The target is a 2Fe-2S ferredoxin from an Acidobacteriota bacterium.

Target sequence: MPKITILPDTVSGEIESGTNLLKGAEILGIELLHSCGGLAACTTCRIIVKEGHENLSPIKLAEEEVLAETGILHSHRLACQARVFGDVIFERPVWPPGPHSGLTGD

Starting antibody Fv, with heavy (HC) and light (LC) chains each numbered sequentially: VH: QVQLQESGPGLVKPSETLSLTCAVSGYSIYSHITVGWIRQPPGKGLEWIGSIDLYGLPLYNPSLKSRVTISVDTSKNQFSLKLSSVTAADTAVYYCAGEKKSERGSWNWGQGTLVTVSS VL: QSVLTQPPSVSAAPGQKVTISCSGSSSNTDDLVFSWYQQLPGTAPKKLIYDNSKRASGIPDRFSGSKSGTSATLGITGLQTGDEADYYCGTFYRTGRYVFGGGTKLEIK

Predicted complex (target, then binder):
């Protein structure tokens, strides 16, 4: 089973092959924020792949277009679009430096 | 009760920069995934101007992209809009909006502020 | 010109029901997540529905949302004169932008 490692959290676990990284992170208890339903209609689930690029599903047109529009195509994948088939290490975005107090929802 | 409140000049001269601030009250701005701006010309529909996620990546309406800057000041619990080189076509009600984590993919709206572009 | 197409108007009598459609292009719409907003005359839009079918806080259950294929639908039952408003669908769309439908004016006879 593919092993994914999430930075900076340094959390690792085995995930069923063909699972996208958004769901894989959720299974490991790491929330990746996302605005859309998972077909490249937003960039909030963006990640930087550190190792194992070859172990992810190829980038498709919808993902490529949104990453290009935002100027991050050469540095990021969308976690909702990247399916894992082998070991991968990726980095999630973090809040700007400082406390994240007062994060309350409805 | 008002959680998003626009402020800024209601009258802007042509060729100048429209500048608005949205104050977030009652919650931390970090309760959002993204914050942004939507406008409505008098008698017309809604037009998304742009947004910025709280990680710092902005997205802009392609028709406005060259003239728009959206920024966040988390220390003030505020975000802002600058729209440069305005014309009469930019006259509209401007709404600030927030996408809360609990209601992703959707906007909560400020009260709106009319900005008139006139000489 | 709108990516999301809504009928310009619908009408019905008090107590009746209506549906308002929101149709997108076939390319990206099957996985999009729709929201619905009510704009009463002279006021800011208010969220009715998010995540295709979830009601926002304080929205009565006579408002409902659904998605089928490339279309989203807002349903309103038990129509009241206070429901007379403009209704907009919206979604995050290709290239990460957010788009609104053109709006539907609901008239109560």
């Amino acid at each position: 089973m593919p092993k994914i490692t999430i930075l900076p959290d340094t959390v690792s676990g085995e995930i069923e092959s063909g699972t996208n990284l958004l769901k894989g992170a959720e299974i490991l208890g790491i929330e990746l924020l996302h605005s859309c339903g998972g077909l490249a209609a937003c960039t909030t689930c963006r990640i930087i792949v550190k190792e194992g690029h070859e172990n992810l599903s190829p980038i498709k047109l919808a993902e490529e277009e949104v990453l290009a529009e935002t100027g991050i195509l050469h540095s990021h994948r969308l976690a909702c679009q990247a399916r894992v088939f082998g070991d991968v290490i990726f980095e999630r975005p973090v809040w700007p430096p400082g406390p994240h107090s007062g994060l309350t929802g409805d | 009760q008002v959680q998003l409140q626009e402020s800024g000049p209601g009258l802007v001269k042509p060729s100048e920069t429209l500048s608005l601030t949205c104050a977030v009250s009652g919650y931390s701005i970090y309760s959002h995934i993204t914050v942004g701006w939507i406008r409505q010309p008098p008698g017309k529909g809604l037009e998304w101007i742009g947004s910025i996620d709280l990680y710092g990546l902005p997205l802009y309406n392609p028709s406005l992209k060259s003239r728009v800057t959206i920024s966040v000041d988390t220390s003030k619990n505020q975000f802002s809009l600058k729209l440069s080189s305005v014309t009469a076509a930019d006259t509209a009600v401007y709404y600030c909006a927030g996408e809360k984590k609990s209601e992703r993919g959707s906007w909560n709206w400020g009260q709106g502020t009319l900005v008139t572009v006139s000489s | 010109q709108s990516v999301l197409t809504q009928p310009p108007s619908v009408s019905a009598a008090p107590g009746q029901k209506v549906t308002i459609s929101c149709s997108g292009s076939s390319s990206n719409t099957d996985d999009l997540v729709f929201s619905w907003y009510q704009q009463l005359p002279g006021t800011a839009p208010k969220k009715l529905i998010y995540d295709n079918s979830k009601r926002a806080s304080g929205i009565p259950d006579r408002f409902s949302g659904s998605k089928s294929g490339t279309s989203a639908t807002l349903g309103i039952t038990g129509l009241q004169t206070g429901d007379e408003a403009d209704y907009y669908c919206g979604t995050f769309y290709r290239t990460g932008r957010y788009v609104f439908g053109g709006g539907t004016k609901l008239e109560i006879k």

Every structure and outcome here is computed, and none is measured.

## Trial 1: HC Y30G + LC Y93L

Problem: HC Y30 rests against target W95 and H100, while LC Y93 grazes target A41. Should I prioritize HC Y30G + LC Y93L?

Solution: No, predicted binding falls far below the starting design, our reference. No reliable pose emerges, and either lost ring could be responsible.

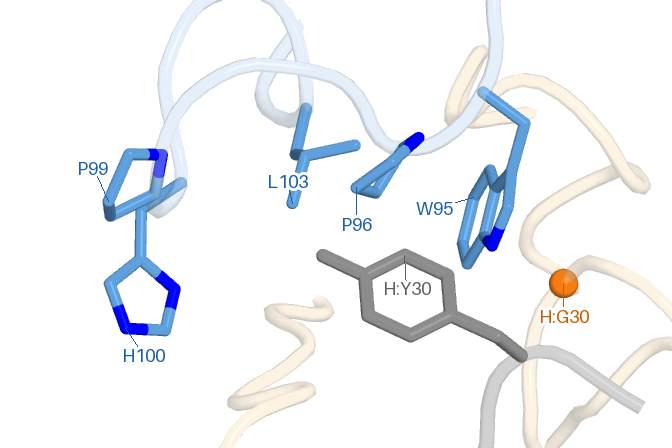
HC Y30G near target W95 and H100, with the old side chain gray, the new orange and the target blue. Each close-up shows one of several predicted models, with close polar atoms joined by dashes; the discussion ignores those that don't recur across predictions.

## Trial 2: HC S28R + L54Q

Problem: HC S28 brushes target L103, and HC L54 leans on target W95. Would you expect S28R + L54Q to loosen the hold?

Solution: Yes, the modelled hold loosens greatly. The pose shifts, R28 finds no stable partner, and Q54 meets target L33 instead. A polar amide may suit the tryptophan less than leucine does.

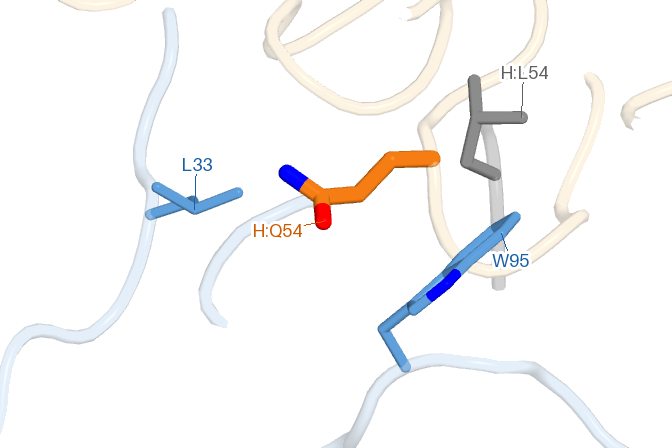
HC L54Q beside target L33 and W95.

## Trial 3: HC Y55M + L59F + LC V33L

Problem: HC Y55 sits among target L33, R46 and P93 through W95. HC L59 touches target T70, and LC V33 skims target G37. Does Y55M + L59F + V33L do anything to binding?

Solution: Yes, it weakens predicted binding. F59 and LC L33 gain contacts, but M55 loses target V94, and HC K65 loses its hydrogen bond to target E69. The added bulk may unsettle the fit.

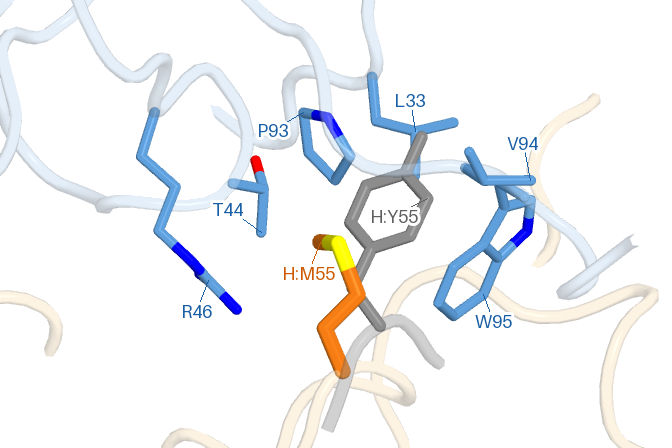
HC Y55M among target L33, R46, V94 and W95.

## Trial 4: HC Y30I + D53Q + L59H

Problem: HC Y30 contacts target W95 and H100, HC D53 touches target T44 and pairs with R46, and HC L59 meets target T70. Does Y30I + D53Q + L59H leave binding better or worse?

Solution: Far worse, by prediction, with no dependable pose. Neutral glutamine cannot make the salt bridge, though the other edits may share the blame.

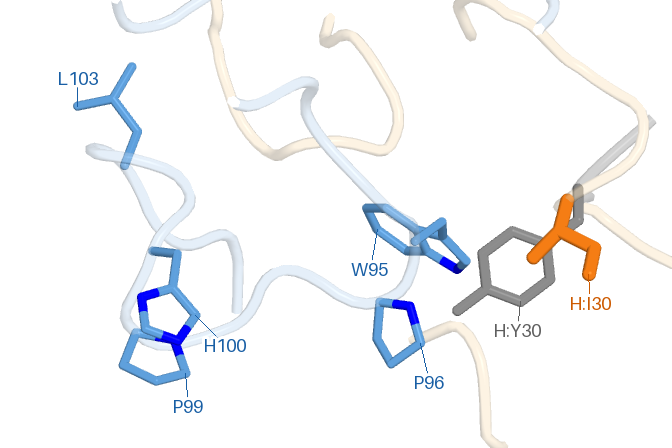
HC Y30I near target W95 and H100.

## Trial 5: HC L57I + E99Y + LC L32G

Problem: HC L57 lies against target R46, T70 and I72, HC E99 hydrogen-bonds to target S35, and LC L32 has no steady partner. Is the binder worse after L57I + E99Y + L32G?

Solution: No, predicted binding is about the same. I57 keeps leucine's partners and adds target T104, Y99 bonds to the S35 backbone, and G32 grazes target L39. The main interactions seem preserved.

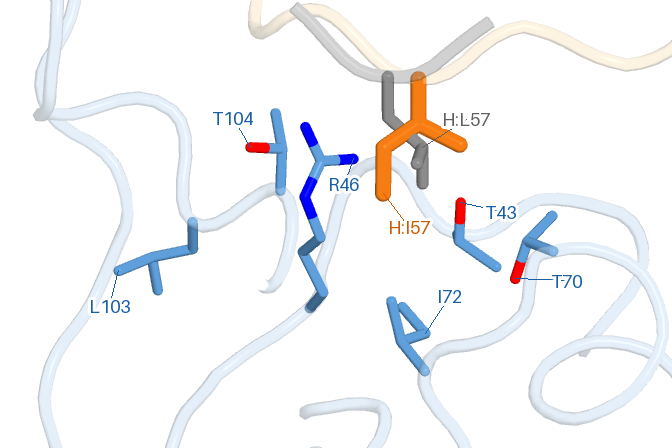
HC L57I beside target R46, T70, I72 and T104.

## Trial 6: HC E103Y

Problem: HC E103 makes no lasting target contact. What does E103Y do to binding?

Solution: It leaves computed binding essentially unchanged. Tyrosine finds no partner either, which probably explains why trading charge for a ring matters so little.

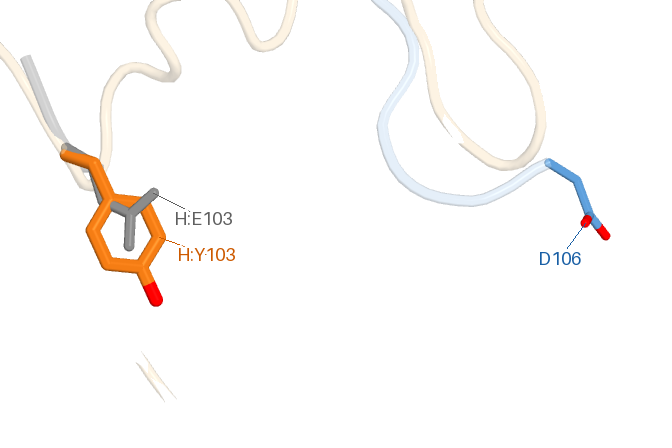
HC E103Y with target D106.

## Trial 7: HC Y30G

Problem: HC Y30 lies on target W95 and H100. Should I prioritize Y30G on its own?

Solution: No, predicted binding drops sharply and the pose becomes uncertain. This edit alone is enough to account for trial 1. Glycine likely both removes packing surface and makes the loop floppier.

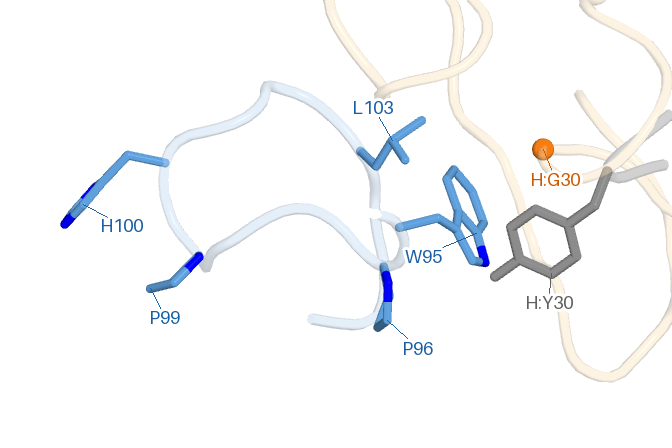
HC Y30G near target W95, P96 and H100.

## Trial 8: HC L54Y + S102D + LC L32I

Problem: HC L54 touches target W95, while HC S102 and LC L32 lack steady partners. Would you expect L54Y + S102D + L32I to loosen the hold?

Solution: Yes, it loosens in the model. Y54 keeps W95 and adds target L33, D102 stays unpaired, I32 brushes target L39, and HC Y30 loses target H100. These contacts don't clearly explain the decline.

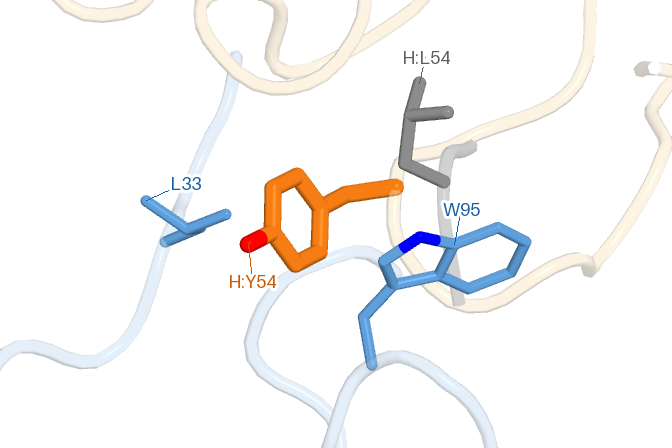
HC L54Y beside target L33 and W95.

## Trial 9: HC K100S + R104A + G105V

Problem: HC K100 has no stable partner, HC R104 hydrogen-bonds to target H34, and HC G105 bonds backbone to backbone with target S35. Does K100S + R104A + G105V affect binding?

Solution: Yes, predicted binding weakens. S100 stays unpaired, A104 only grazes S35, and V105 rests on target C36. Both hydrogen bonds vanish, as does LC R94's salt bridge to target E65. Nonpolar contact seems a poor substitute here.

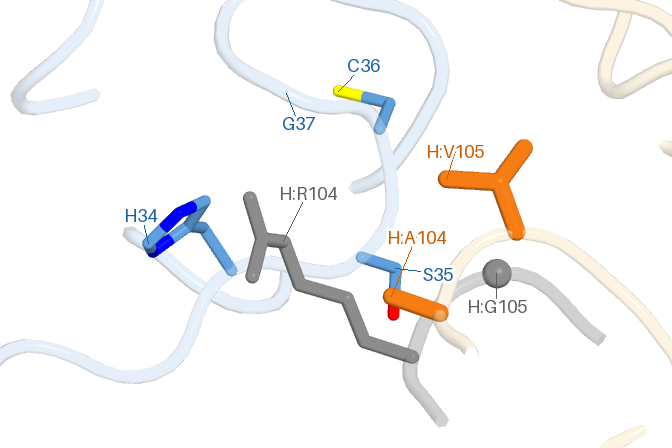
HC R104A + G105V along target H34, S35 and C36.

## Trial 10: HC Y55I + LC D31S + R94M

Problem: HC Y55 contacts target L33, R46 and P93 through W95. LC D31 touches target L39, and LC R94 pairs with target E65. Does Y55I + D31S + R94M leave binding better or worse?

Solution: Neither, as predicted binding looks about equal. I55 retains only P93 and W95, S31 keeps L39, and M94 gives up the salt bridge. HC Y30 also moves from W95 and H100 to target P96. New packing elsewhere may compensate.

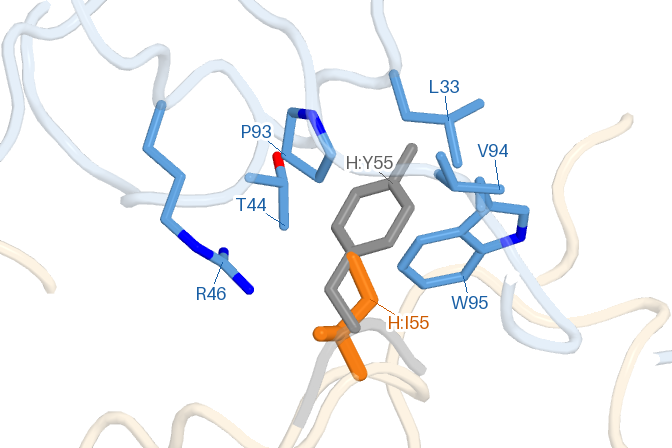
HC Y55I beside target P93 and W95.

## Trial 11: LC T95P

Problem: LC T95 only skims target E65, V66 and E69. Is the binder worse after T95P?

Solution: No, it is predicted to bind better and becomes the reference. Proline settles against E65 and V66, and LC F92 gains target C36. LC R94 trades its salt bridge for target A41 and a hydrogen bond to the L39 backbone. The rigid ring may hold the loop in a shape that fits this helix.

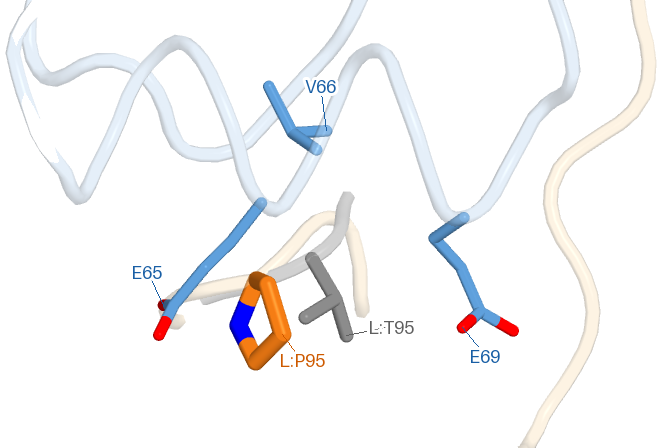
LC T95P against target E65, V66 and E69.

## Trial 12: HC P58Q + L59V + R104K

Problem: HC P58 brushes target T70, HC L59 now sits on target C42, and HC R104 bonds to target H34. What does P58Q + L59V + R104K do to binding?

Solution: It severely impairs predicted binding. Q58 has no steady contact, V59 loses C42, and K104 leaves H34 for a salt bridge with target E31. That pair apparently cannot offset the losses.

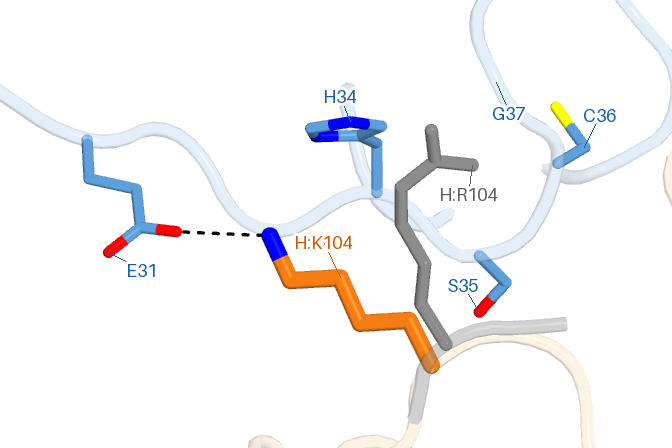
HC R104K near target E31 and H34.

## Trial 13: HC G105R + LC V33I

Problem: HC G105 makes a backbone bond with target S35, and LC V33 grazes target C36 and L39. Should I prioritize G105R + V33I?

Solution: Yes, predicted binding rises, and both edits join the reference. R105 bonds to the S35 backbone and lies along target S35 through G37, while I33 touches only lightly. Unlike the earlier valine, arginine adds surface while keeping a hydrogen bond, which may explain the gain.

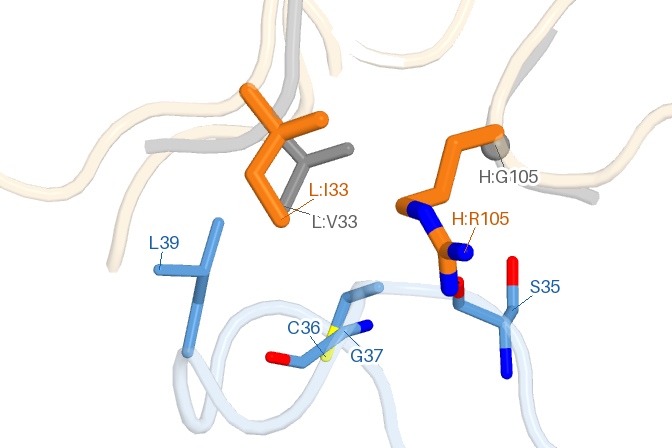
HC G105R + LC V33I along target S35, C36, G37 and L39.

## Trial 14: HC L57W

Problem: HC L57 now nestles against target T43 and R46. Would you expect L57W to loosen the hold?

Solution: Yes, the computed hold loosens. Tryptophan keeps R46 but swaps T43 for target I72, and HC I33 loses target L33 and T44. The ring is probably too bulky for a site that tolerated isoleucine.

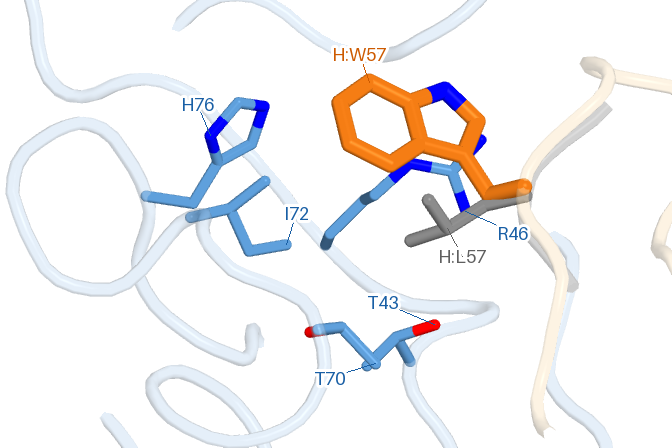
HC L57W among target T43, R46 and I72.

## Trial 15: HC I33Q + R104Q + LC D30E

Problem: HC I33 touches target L33, H34 and T44, HC R104 bonds to H34, and LC D30 has no steady partner. Does I33Q + R104Q + D30E do anything to binding?

Solution: Yes, it strengthens predicted binding, and all three edits enter the reference. Q33 keeps target L33 and bonds to the H34 backbone, Q104 still bonds to H34, and E30 stays unpaired. HC T74 gains a hydrogen bond to target W95, though HC R105 loses its bond to S35. The amides plausibly suit this polar loop, but no edit is isolated.

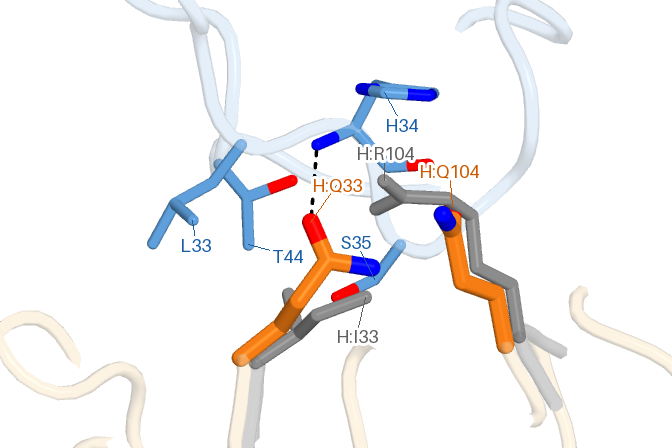
HC I33Q + R104Q around target L33, H34 and S35.

## Trial 16: HC E99Y

Problem: HC E99 touches and hydrogen-bonds to target S35. Does E99Y alone leave binding better or worse?

Solution: Worse, in the prediction. Tyrosine touches S35 without bonding, and HC T74 loses target W95. In trial 5, Y99 kept a bond to S35 and the design held level, suggesting that the hydrogen bond matters.

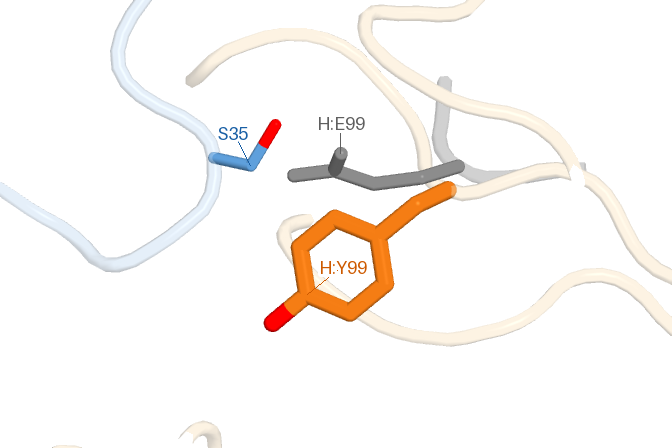
HC E99Y beside target S35.

## What this target wants

The best design carries HC I33Q + R104Q + G105R and LC D30E + V33I + T95P. It has a confidently modelled interface and far better predicted binding than the start.

Final sequence: VH: QVQLQESGPGLVKPSETLSLTCAVSGYSIYSHQTVGWIRQPPGKGLEWIGSIDLYGLPLYNPSLKSRVTISVDTSKNQFSLKLSSVTAADTAVYYCAGEKKSEQRSWNWGQGTLVTVSS VL: QSVLTQPPSVSAAPGQKVTISCSGSSSNTEDLIFSWYQQLPGTAPKKLIYDNSKRASGIPDRFSGSKSGTSATLGITGLQTGDEADYYCGTFYRPGRYVFGGGTKLEIK

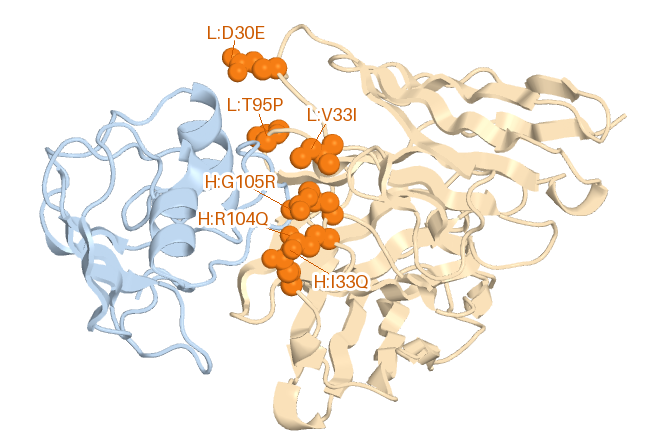
The whole final complex, with the target pale blue, the binder pale orange and changed side chains as orange spheres.

The predictions favor hydrogen-bonding side chains along target H34 and S35: glutamine at HC 33 and 104, glutamate at HC 99, and a long arginine at HC 105 that also covers C36 and G37. They favor rigid LC P95 against target E65 and V66, with LC F92 and R94 on the stretch from S35 to A41.

Hydrophobic side chains fill out the modelled interface, with HC Y55 on target L33 and P93 through W95, and modestly sized HC L57 and L59 on T43 and C42. Salt bridges from HC D53 to target R46 and HC K65 to target E69 persist from the start.

The predictions argue against glycine at HC 30, tryptophan at HC 57, and tyrosine at HC 99 in the final design. Replacing HC D53, L54 or L59, or giving up HC 104's bond to H34, also looks risky, although those changes came only in combinations.